The target was the DUF3850 domain-containing protein from Lactococcus lactis.

Target sequence: MKDIHVKTLTTYFDDGKSGKKNFEICKNDKNYEVGDRLHSHAWLIGEDGIGGYAIKVPNFLLGASAWLMGVGEKEFTAEQAASYTKDITEVETHESLTKYGYHNWLSSAGIDADYVFKVLNDIFNCDRVPEGYVLIKTE

Starting binder sequence: SLLDRLSDEDIETLIDVLIAMKEAKDDPKNMRSVFRQAARIFSKILKDFTSDEIDEVFDELEEEFPDEFAEVKNQ

Here is the predicted structure of the unmutated complex.
Amino acid sequence: MKDIHVKTLTTYFDDGKSGKKNFEICKNDKNYEVGDRLHSHAWLIGEDGIGGYAIKVPNFLLGASAWLMGVGEKEFTAEQAASYTKDITEVETHESLTKYGYHNWLSSAGIDADYVFKVLNDIFNCDRVPEGYVLIKTE
Amino acid sequence: SLLDRLSDEDIETLIDVLIAMKEAKDDPKNMRSVFRQAARIFSKILKDFTSDEIDEVFDELEEEFPDEFAEVKNQ
Repeated sequence: MKDIHVKTLTTYFDDGKSGKKNFEICKNDKNYEVGDRLHSHAWLIGEDGIGGYAIKVPNFLLGASAWLMGVGEKEFTAEQAASYTKDITEVETHESLTKYGYHNWLSSAGIDADYVFKVLNDIFNCDRVPEGYVLIKTE
Repeated sequence: SLLDRLSDEDIETLIDVLIAMKEAKDDPKNMRSVFRQAARIFSKILKDFTSDEIDEVFDELEEEFPDEFAEVKNQ
């Protein structure tokens, strides 16, 4: 089984780490397979559109945890970035999700369908897993 | 202890930068400059540390230097 490394936006990081968000929607370019380990590294996109890996600064500093981003992948590295690891337990496409309907499949998998559609809307501006992408269940 | 992997000078620098960030948090213009400099400093000092080790370094700093990082309450 492979160790796959991805960026996850800081918006969703805490929910992904806790398991409240137990899915990822990823470009299908890393041969995701059931049983692979998914390492998610915090990524923040600044107001100028430039992204960078981020670390979490403790709450004593700001009254709550705060994200501190570097510039790109070299100032903070993936290994320094806040991260978490989950196992891939399912890999689905738009086509496979339509066989039983999105809500039926997601409910049977224990995935909050409203959260899935929120991410599709917020990140991809759509209501379906885009062509060339997969929905991955994580545990 | 992960603080043993850092020089006394680097520990002092981490503390000073964290205090500067705390003091800058309420001024958005100053906060941006201070946080930018903090990222450059932390990335160098902690370059050989993993994510979990960085979290632990911050925990150990709070435990070792509680007075420097204590939240001030109104009296």

Nothing was tested at the bench; all structures and all effects on binding were predictions from a model.

The first variant changed the binder's S to P at position 43 and E to R at position 62, and was predicted to be damaging. In helix 2, S43 had hydrogen-bonded to the backbone of target E75. Proline stayed against target E75 and F76 but lost that bond, and it tends to distort helices. In helix 3, E62 had rested on target F60, which arginine only grazed. Either substitution could have been responsible, and the starting design remained the template.

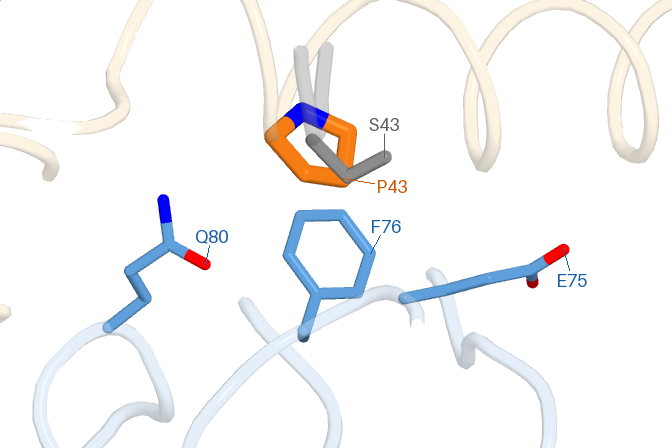
S to P at binder position 43 beside target E75, F76 and Q80, with the old side chain in gray, the new one in orange and target residues in blue. Each close-up shows one of several predicted models, with close polar atoms joined by dashes; the description keeps to bonds found in a majority of the models.

Changing K to E at position 22 and E to F at position 62 was predicted to be advantageous. In helix 1, K22 had touched target L61, whereas glutamate reached both F60 and L61. The new ring at 62 lay against target P58 as well as F60, and probably suited this nonpolar loop better than a carboxylate had. Both substitutions entered the template, their separate contributions unknown.

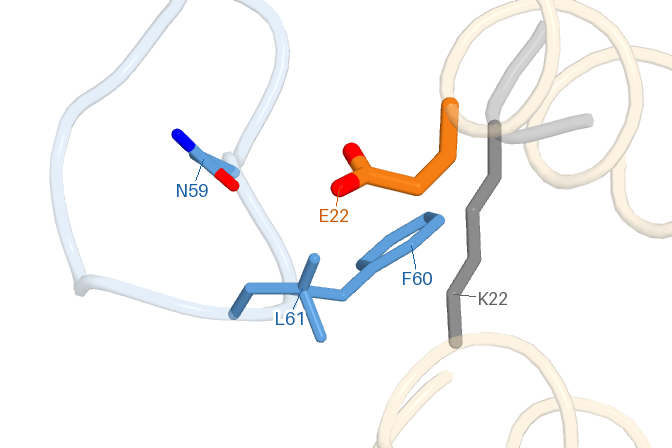
K to E at binder position 22, with target N59, F60 and L61.

Next came S to N at position 51 and K to I at position 73, a pair predicted to be tolerated. In helix 3, asparagine kept the backbone-to-backbone hydrogen bond with target E79 and traded serine's bond to A81 for packing along Q80, A81 and A82. In helix 4, isoleucine added target F60 to lysine's contact with L61, while binder V72 lost F60. Gains and losses may have cancelled, and the template stayed unchanged.

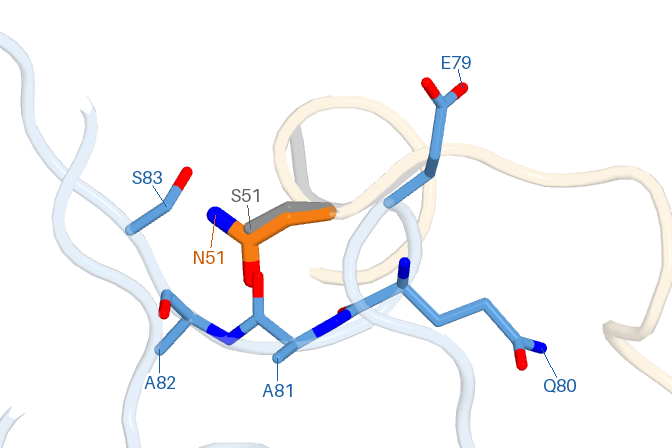
S to N at binder position 51, with target residues E79 through S83.

A variant with S to G at position 51 and V to A at position 72 was predicted to be advantageous. Glycine gave up the bond to target A81 but held the backbone bond to E79, and alanine retained only a trace of valine's contact with target F60. Elsewhere, binder S43 gained a backbone hydrogen bond to target Q80, and binder I54 met target I55. The smaller residues may have let the helices settle differently. This became the template.

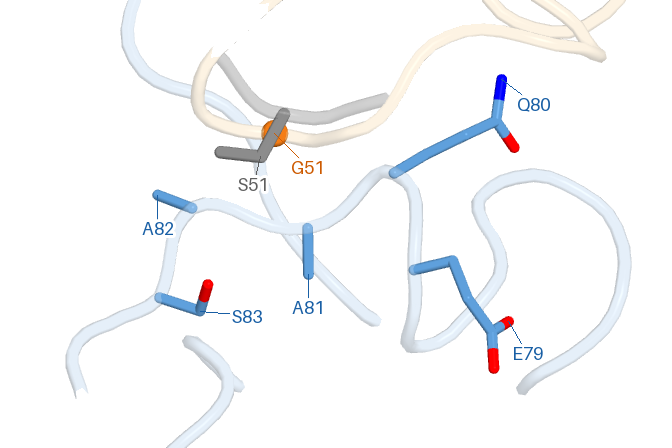
S to G at binder position 51, with target residues E79 through S83.

Replacing R with L at position 36 and R with N at position 40 was predicted to be severely damaging. Leucine preserved the contact with target V71 but could not form arginine's salt bridge to E75. R40 had only skimmed target E75, and asparagine lay against K74 instead. Binder S43 also lost its bond to target Q80. Removing positive charge from helix 2 beside an acidic residue was a plausible cause, and neither substitution was kept.

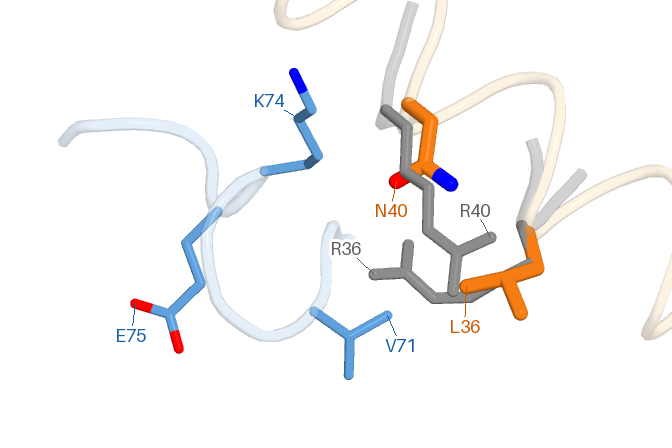
R to L at binder position 36 and R to N at position 40, with target V71, K74 and E75.

For E to V at position 22 with A to I at position 39, the prediction was highly damaging. E22 had hydrogen-bonded to the backbone of target L61, but valine touched only F60. In helix 2, A39 had sat against target L68 and F76, and isoleucine extended to E75 too. Its branched side chain may have crowded a spot that fitted alanine, although the change at 22 could also have contributed. The template was retained.

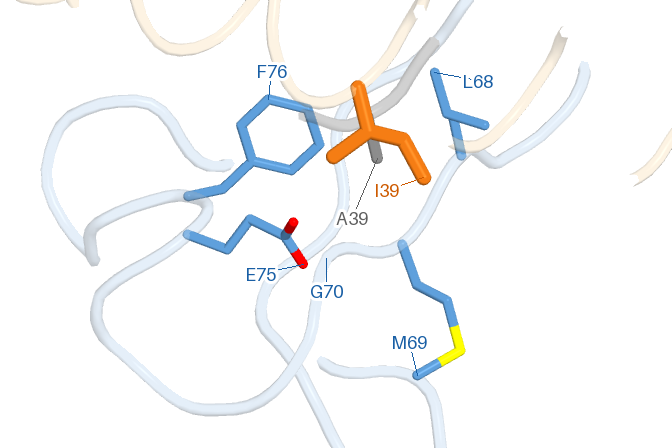
A to I at binder position 39, with target L68, M69, G70, E75 and F76.

The combination of S to K at position 43 and K to T at position 73 was predicted to be strongly damaging. Lysine, like serine, contacted target E75 and F76 and hydrogen-bonded to E75 and Q80. Position 73 shifted from target F60 to L61. These modest differences did not explain so large a loss, and the variant was dropped.

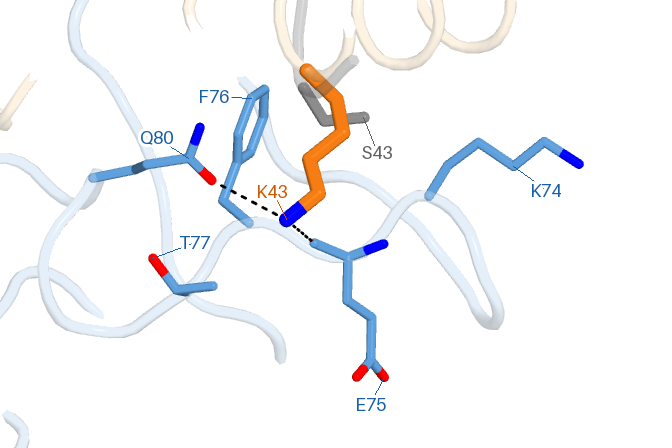
S to K at binder position 43, with target K74, E75, F76, T77 and Q80.

Substituting R to H at position 40 and F to P at position 42 was predicted to be very damaging, and the binder could no longer be placed reliably. R40 had been marginal, but F42 had pressed against target L68 and F76. Proline removed that aromatic ring and probably disturbed helix 2, making it the likelier culprit. Neither change was carried forward.

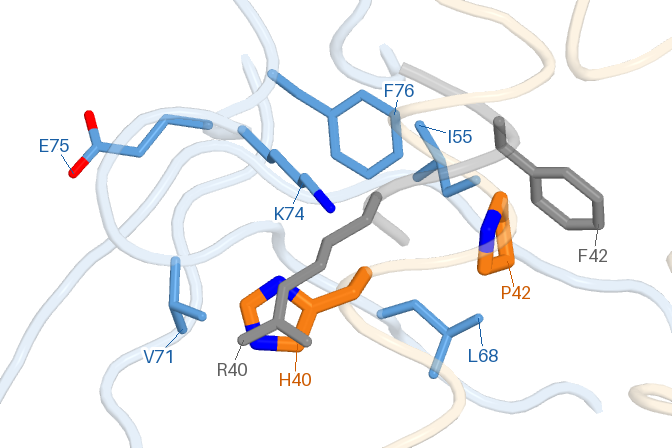
F to P at binder position 42 and R to H at position 40, with target I55, L68, E75 and F76.

The exchanges L to I at position 18 and A to I at position 38 were predicted to be damaging. In helix 1, L18 had brushed target V57 and P58, while isoleucine met F60. Position 38 remained at the fringe of target L68. The contacts offered little explanation, though isoleucine favors helices less than either original residue and might have upset the binder's own packing. The template stood.

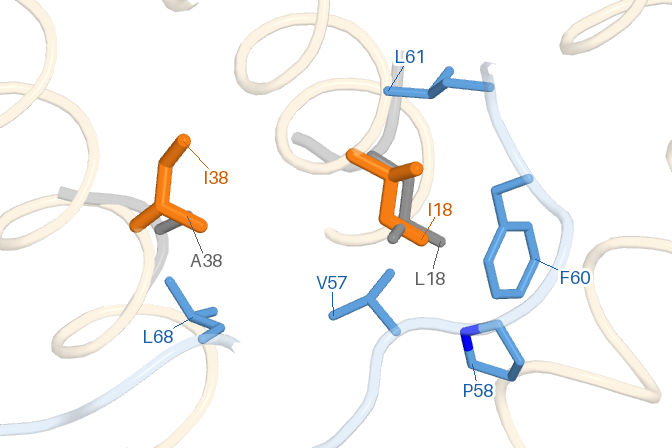
L to I at binder position 18 and A to I at position 38, with target V57, P58, F60 and L68.

Together, R to N at position 36 and F to E at position 42 were predicted to be severely damaging, leaving the binding arrangement uncertain. Asparagine lacked the charge and reach behind the salt bridge to target E75. Glutamate put a charge where a ring had covered the nonpolar target residues L68 and F76. Either could have undermined helix 2's grip, and both were discarded.

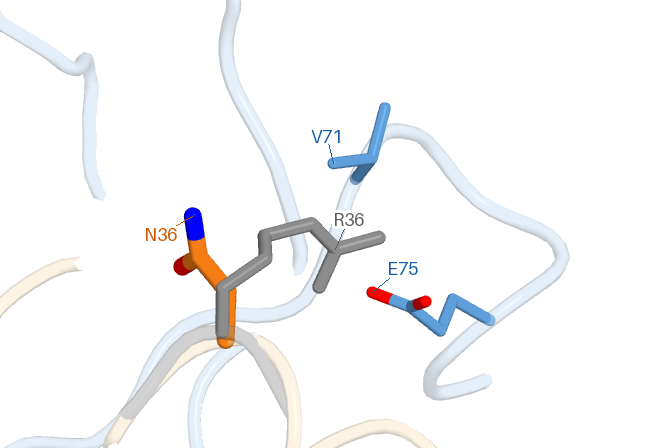
R to N at binder position 36, laid onto the template's pose, with target V71 and E75.

A variant carrying S to V at position 43 and G to A at position 51 was predicted to be highly damaging. Valine lay against target K74, E75 and F76 without serine's hydrogen bonds. Binder R36 lost its salt bridge, and binder A39 left target F76. Alanine at 51 kept the bond to target E79 and added contact with Q80. Since the larger asparagine had been accepted at 51, a disturbance around 43 seemed more likely. The template did not change.

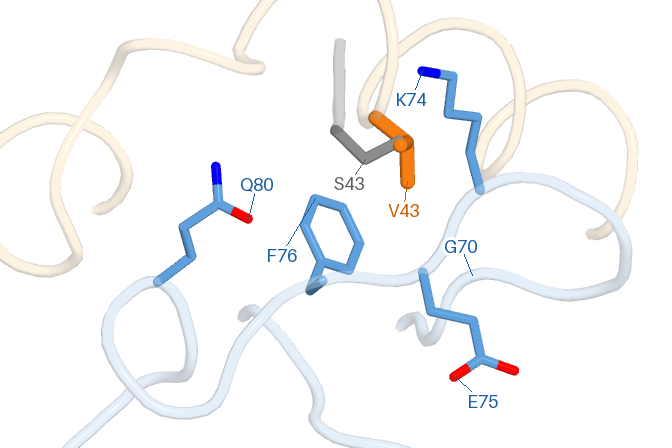
S to V at binder position 43, with target G70, K74, E75, F76 and Q80.

Changing L to R at position 46 and D to Y at position 52 was predicted to be strongly damaging, with no dependable model of the complex. L46, in helix 2, had bonded to target Q80 through its backbone, and D52, in helix 3, had scarcely reached target S83. Arginine could in principle make the same backbone bond, so the leucine may have mattered for the binder's fold. This variant was set aside.

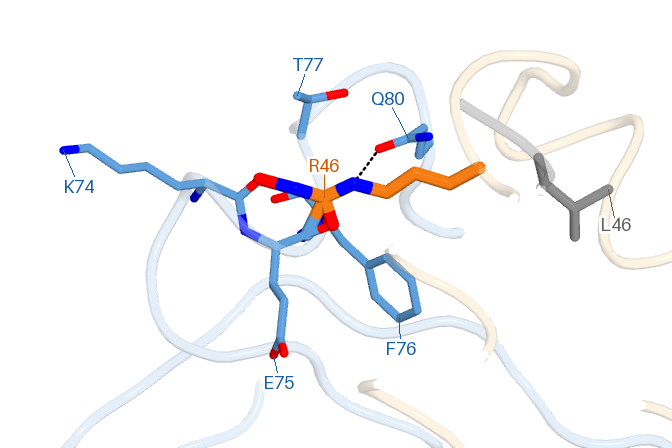
L to R at binder position 46, with target E75, F76, T77 and Q80.

With D to L at position 52 and F to L at position 62, the variant was predicted to be very damaging, and its position on the target was unresolved. The ring of F62 had rested on target F60, and leucine may have covered it less well. Yet the starting design had bound in the model with glutamate there, so losing D52 might have mattered despite its faint contact. The template kept both residues.

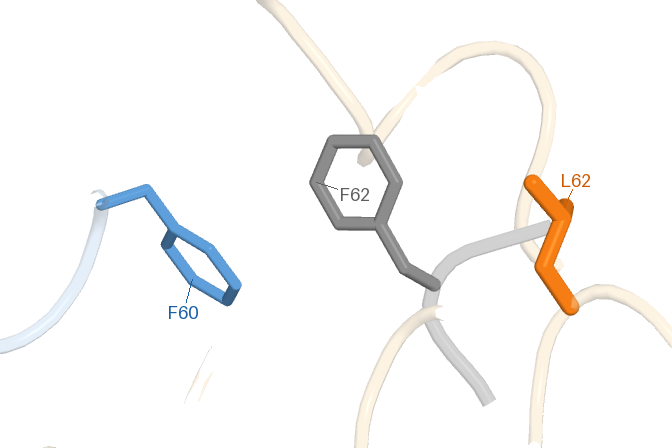
F to L at binder position 62, laid onto the template's pose, with target F60.

The pairing of E to Y at position 22 and S to N at position 43 was predicted to be tolerated. Tyrosine stayed against target L61 but lost the hydrogen bond to it and the contact with F60. Asparagine remained beside target E75 and F76 and bonded to Q80, though not to the E75 backbone. Neither lost bond therefore appeared essential. Without a gain, the template was left as it was.

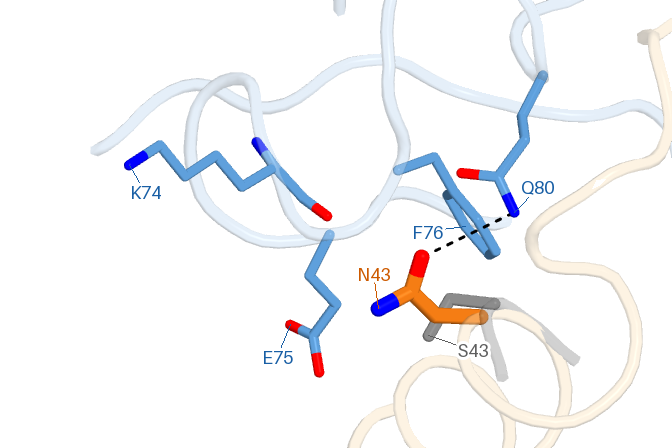
S to N at binder position 43, with target K74, E75, F76 and Q80.

Substituting F to Y at position 35 and K to E at position 47 was predicted to be tolerated. In helix 2, tyrosine covered target L68 as phenylalanine had. Position 47, in a loop, only skirted target Q80 with either charge, which probably explained why the reversal mattered little. Neither substitution was adopted.

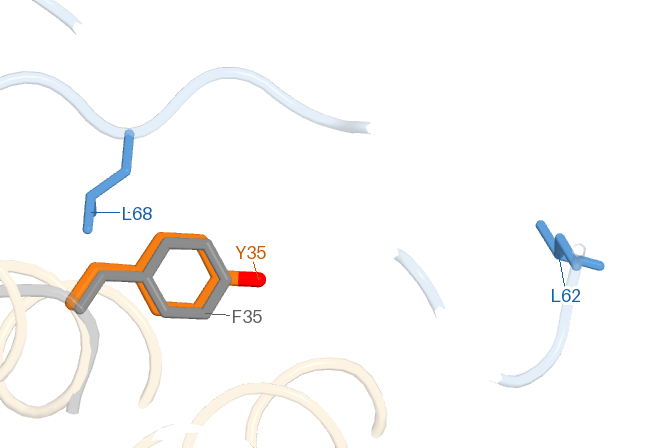
F to Y at binder position 35, with target L62 and L68.

Two substitutions in helix 3, D to Y at position 55 and F to L at position 58, were predicted to be advantageous. D55 had hardly reached target K56, whereas tyrosine lay along K56 and P58 and hydrogen-bonded to S65. Leucine at 58 contacted target V57 and P58, where phenylalanine had contacted I55 and P58. Binder D59 also met target P58. The pair probably fitted this strand and loop more closely, and both joined the template.

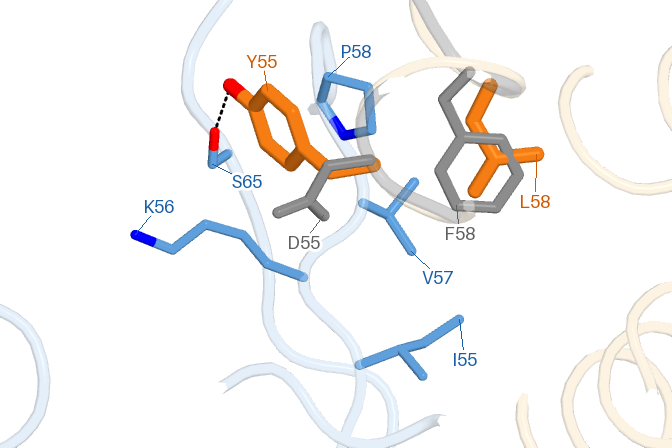
F to L at binder position 58 and D to Y at position 55, with target I55, K56, V57, P58 and S65.

Changing A to Y at position 39 and D to E at position 52 was predicted to be severely damaging, and no trustworthy placement emerged. Tyrosine was probably too large for alanine's space against target L68 and F76, consistent with the isoleucine variant. The change at 52 was chemically mild but could not be ruled out. The template was kept.

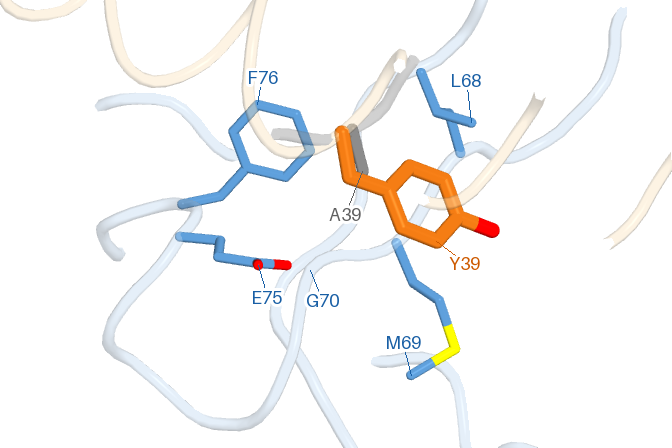
A to Y at binder position 39, with target L68, M69, G70, E75 and F76.

The best design thus carried E22, G51, Y55, L58, F62 and A72. It was predicted to bind far better than the starting design, with a confidently modelled interface.

Final binder sequence: SLLDRLSDEDIETLIDVLIAMEEAKDDPKNMRSVFRQAARIFSKILKDFTGDEIYEVLDELFEEFPDEFAEAKNQ

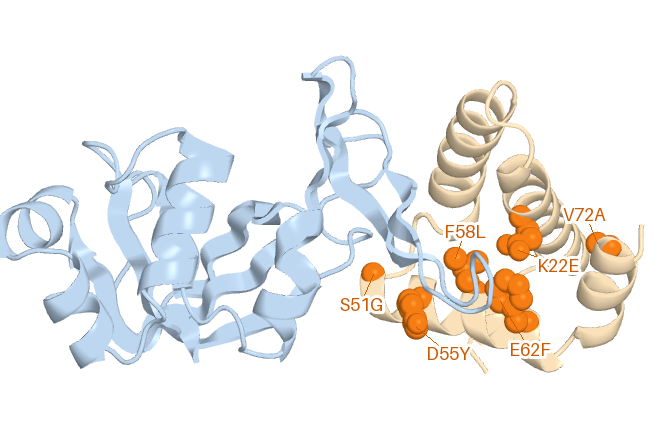
The whole final complex, with the target in pale blue, the binder in pale orange and the side chains that differ from the start as orange spheres.

The predictions favored a binder that covered target L68 and F76 with helix 2, using an aromatic residue at 35, a small alanine at 39 and phenylalanine at 42. Around that patch, binder R32 and R36 formed salt bridges with target E47 and E75. A compact polar residue, serine or asparagine, suited position 43, and the backbones of binder S43, L46 and G51 held the target's E79–Q80 loop.

Along target I55 through F60, the predictions favored nonpolar and aromatic side chains on helix 3: I54, Y55, L58 and F62, the last lying against target N59 in the final model. Binder E22 could bond to the backbone of target L61, though tyrosine was also accepted there.

The predictions disfavored proline in helix 2, bulk at 39, a charge at 42, lysine or valine at 43, and the removal of R36, R40, L46 or D52. Because every variant carried two substitutions, these preferences remained inferences about individual positions.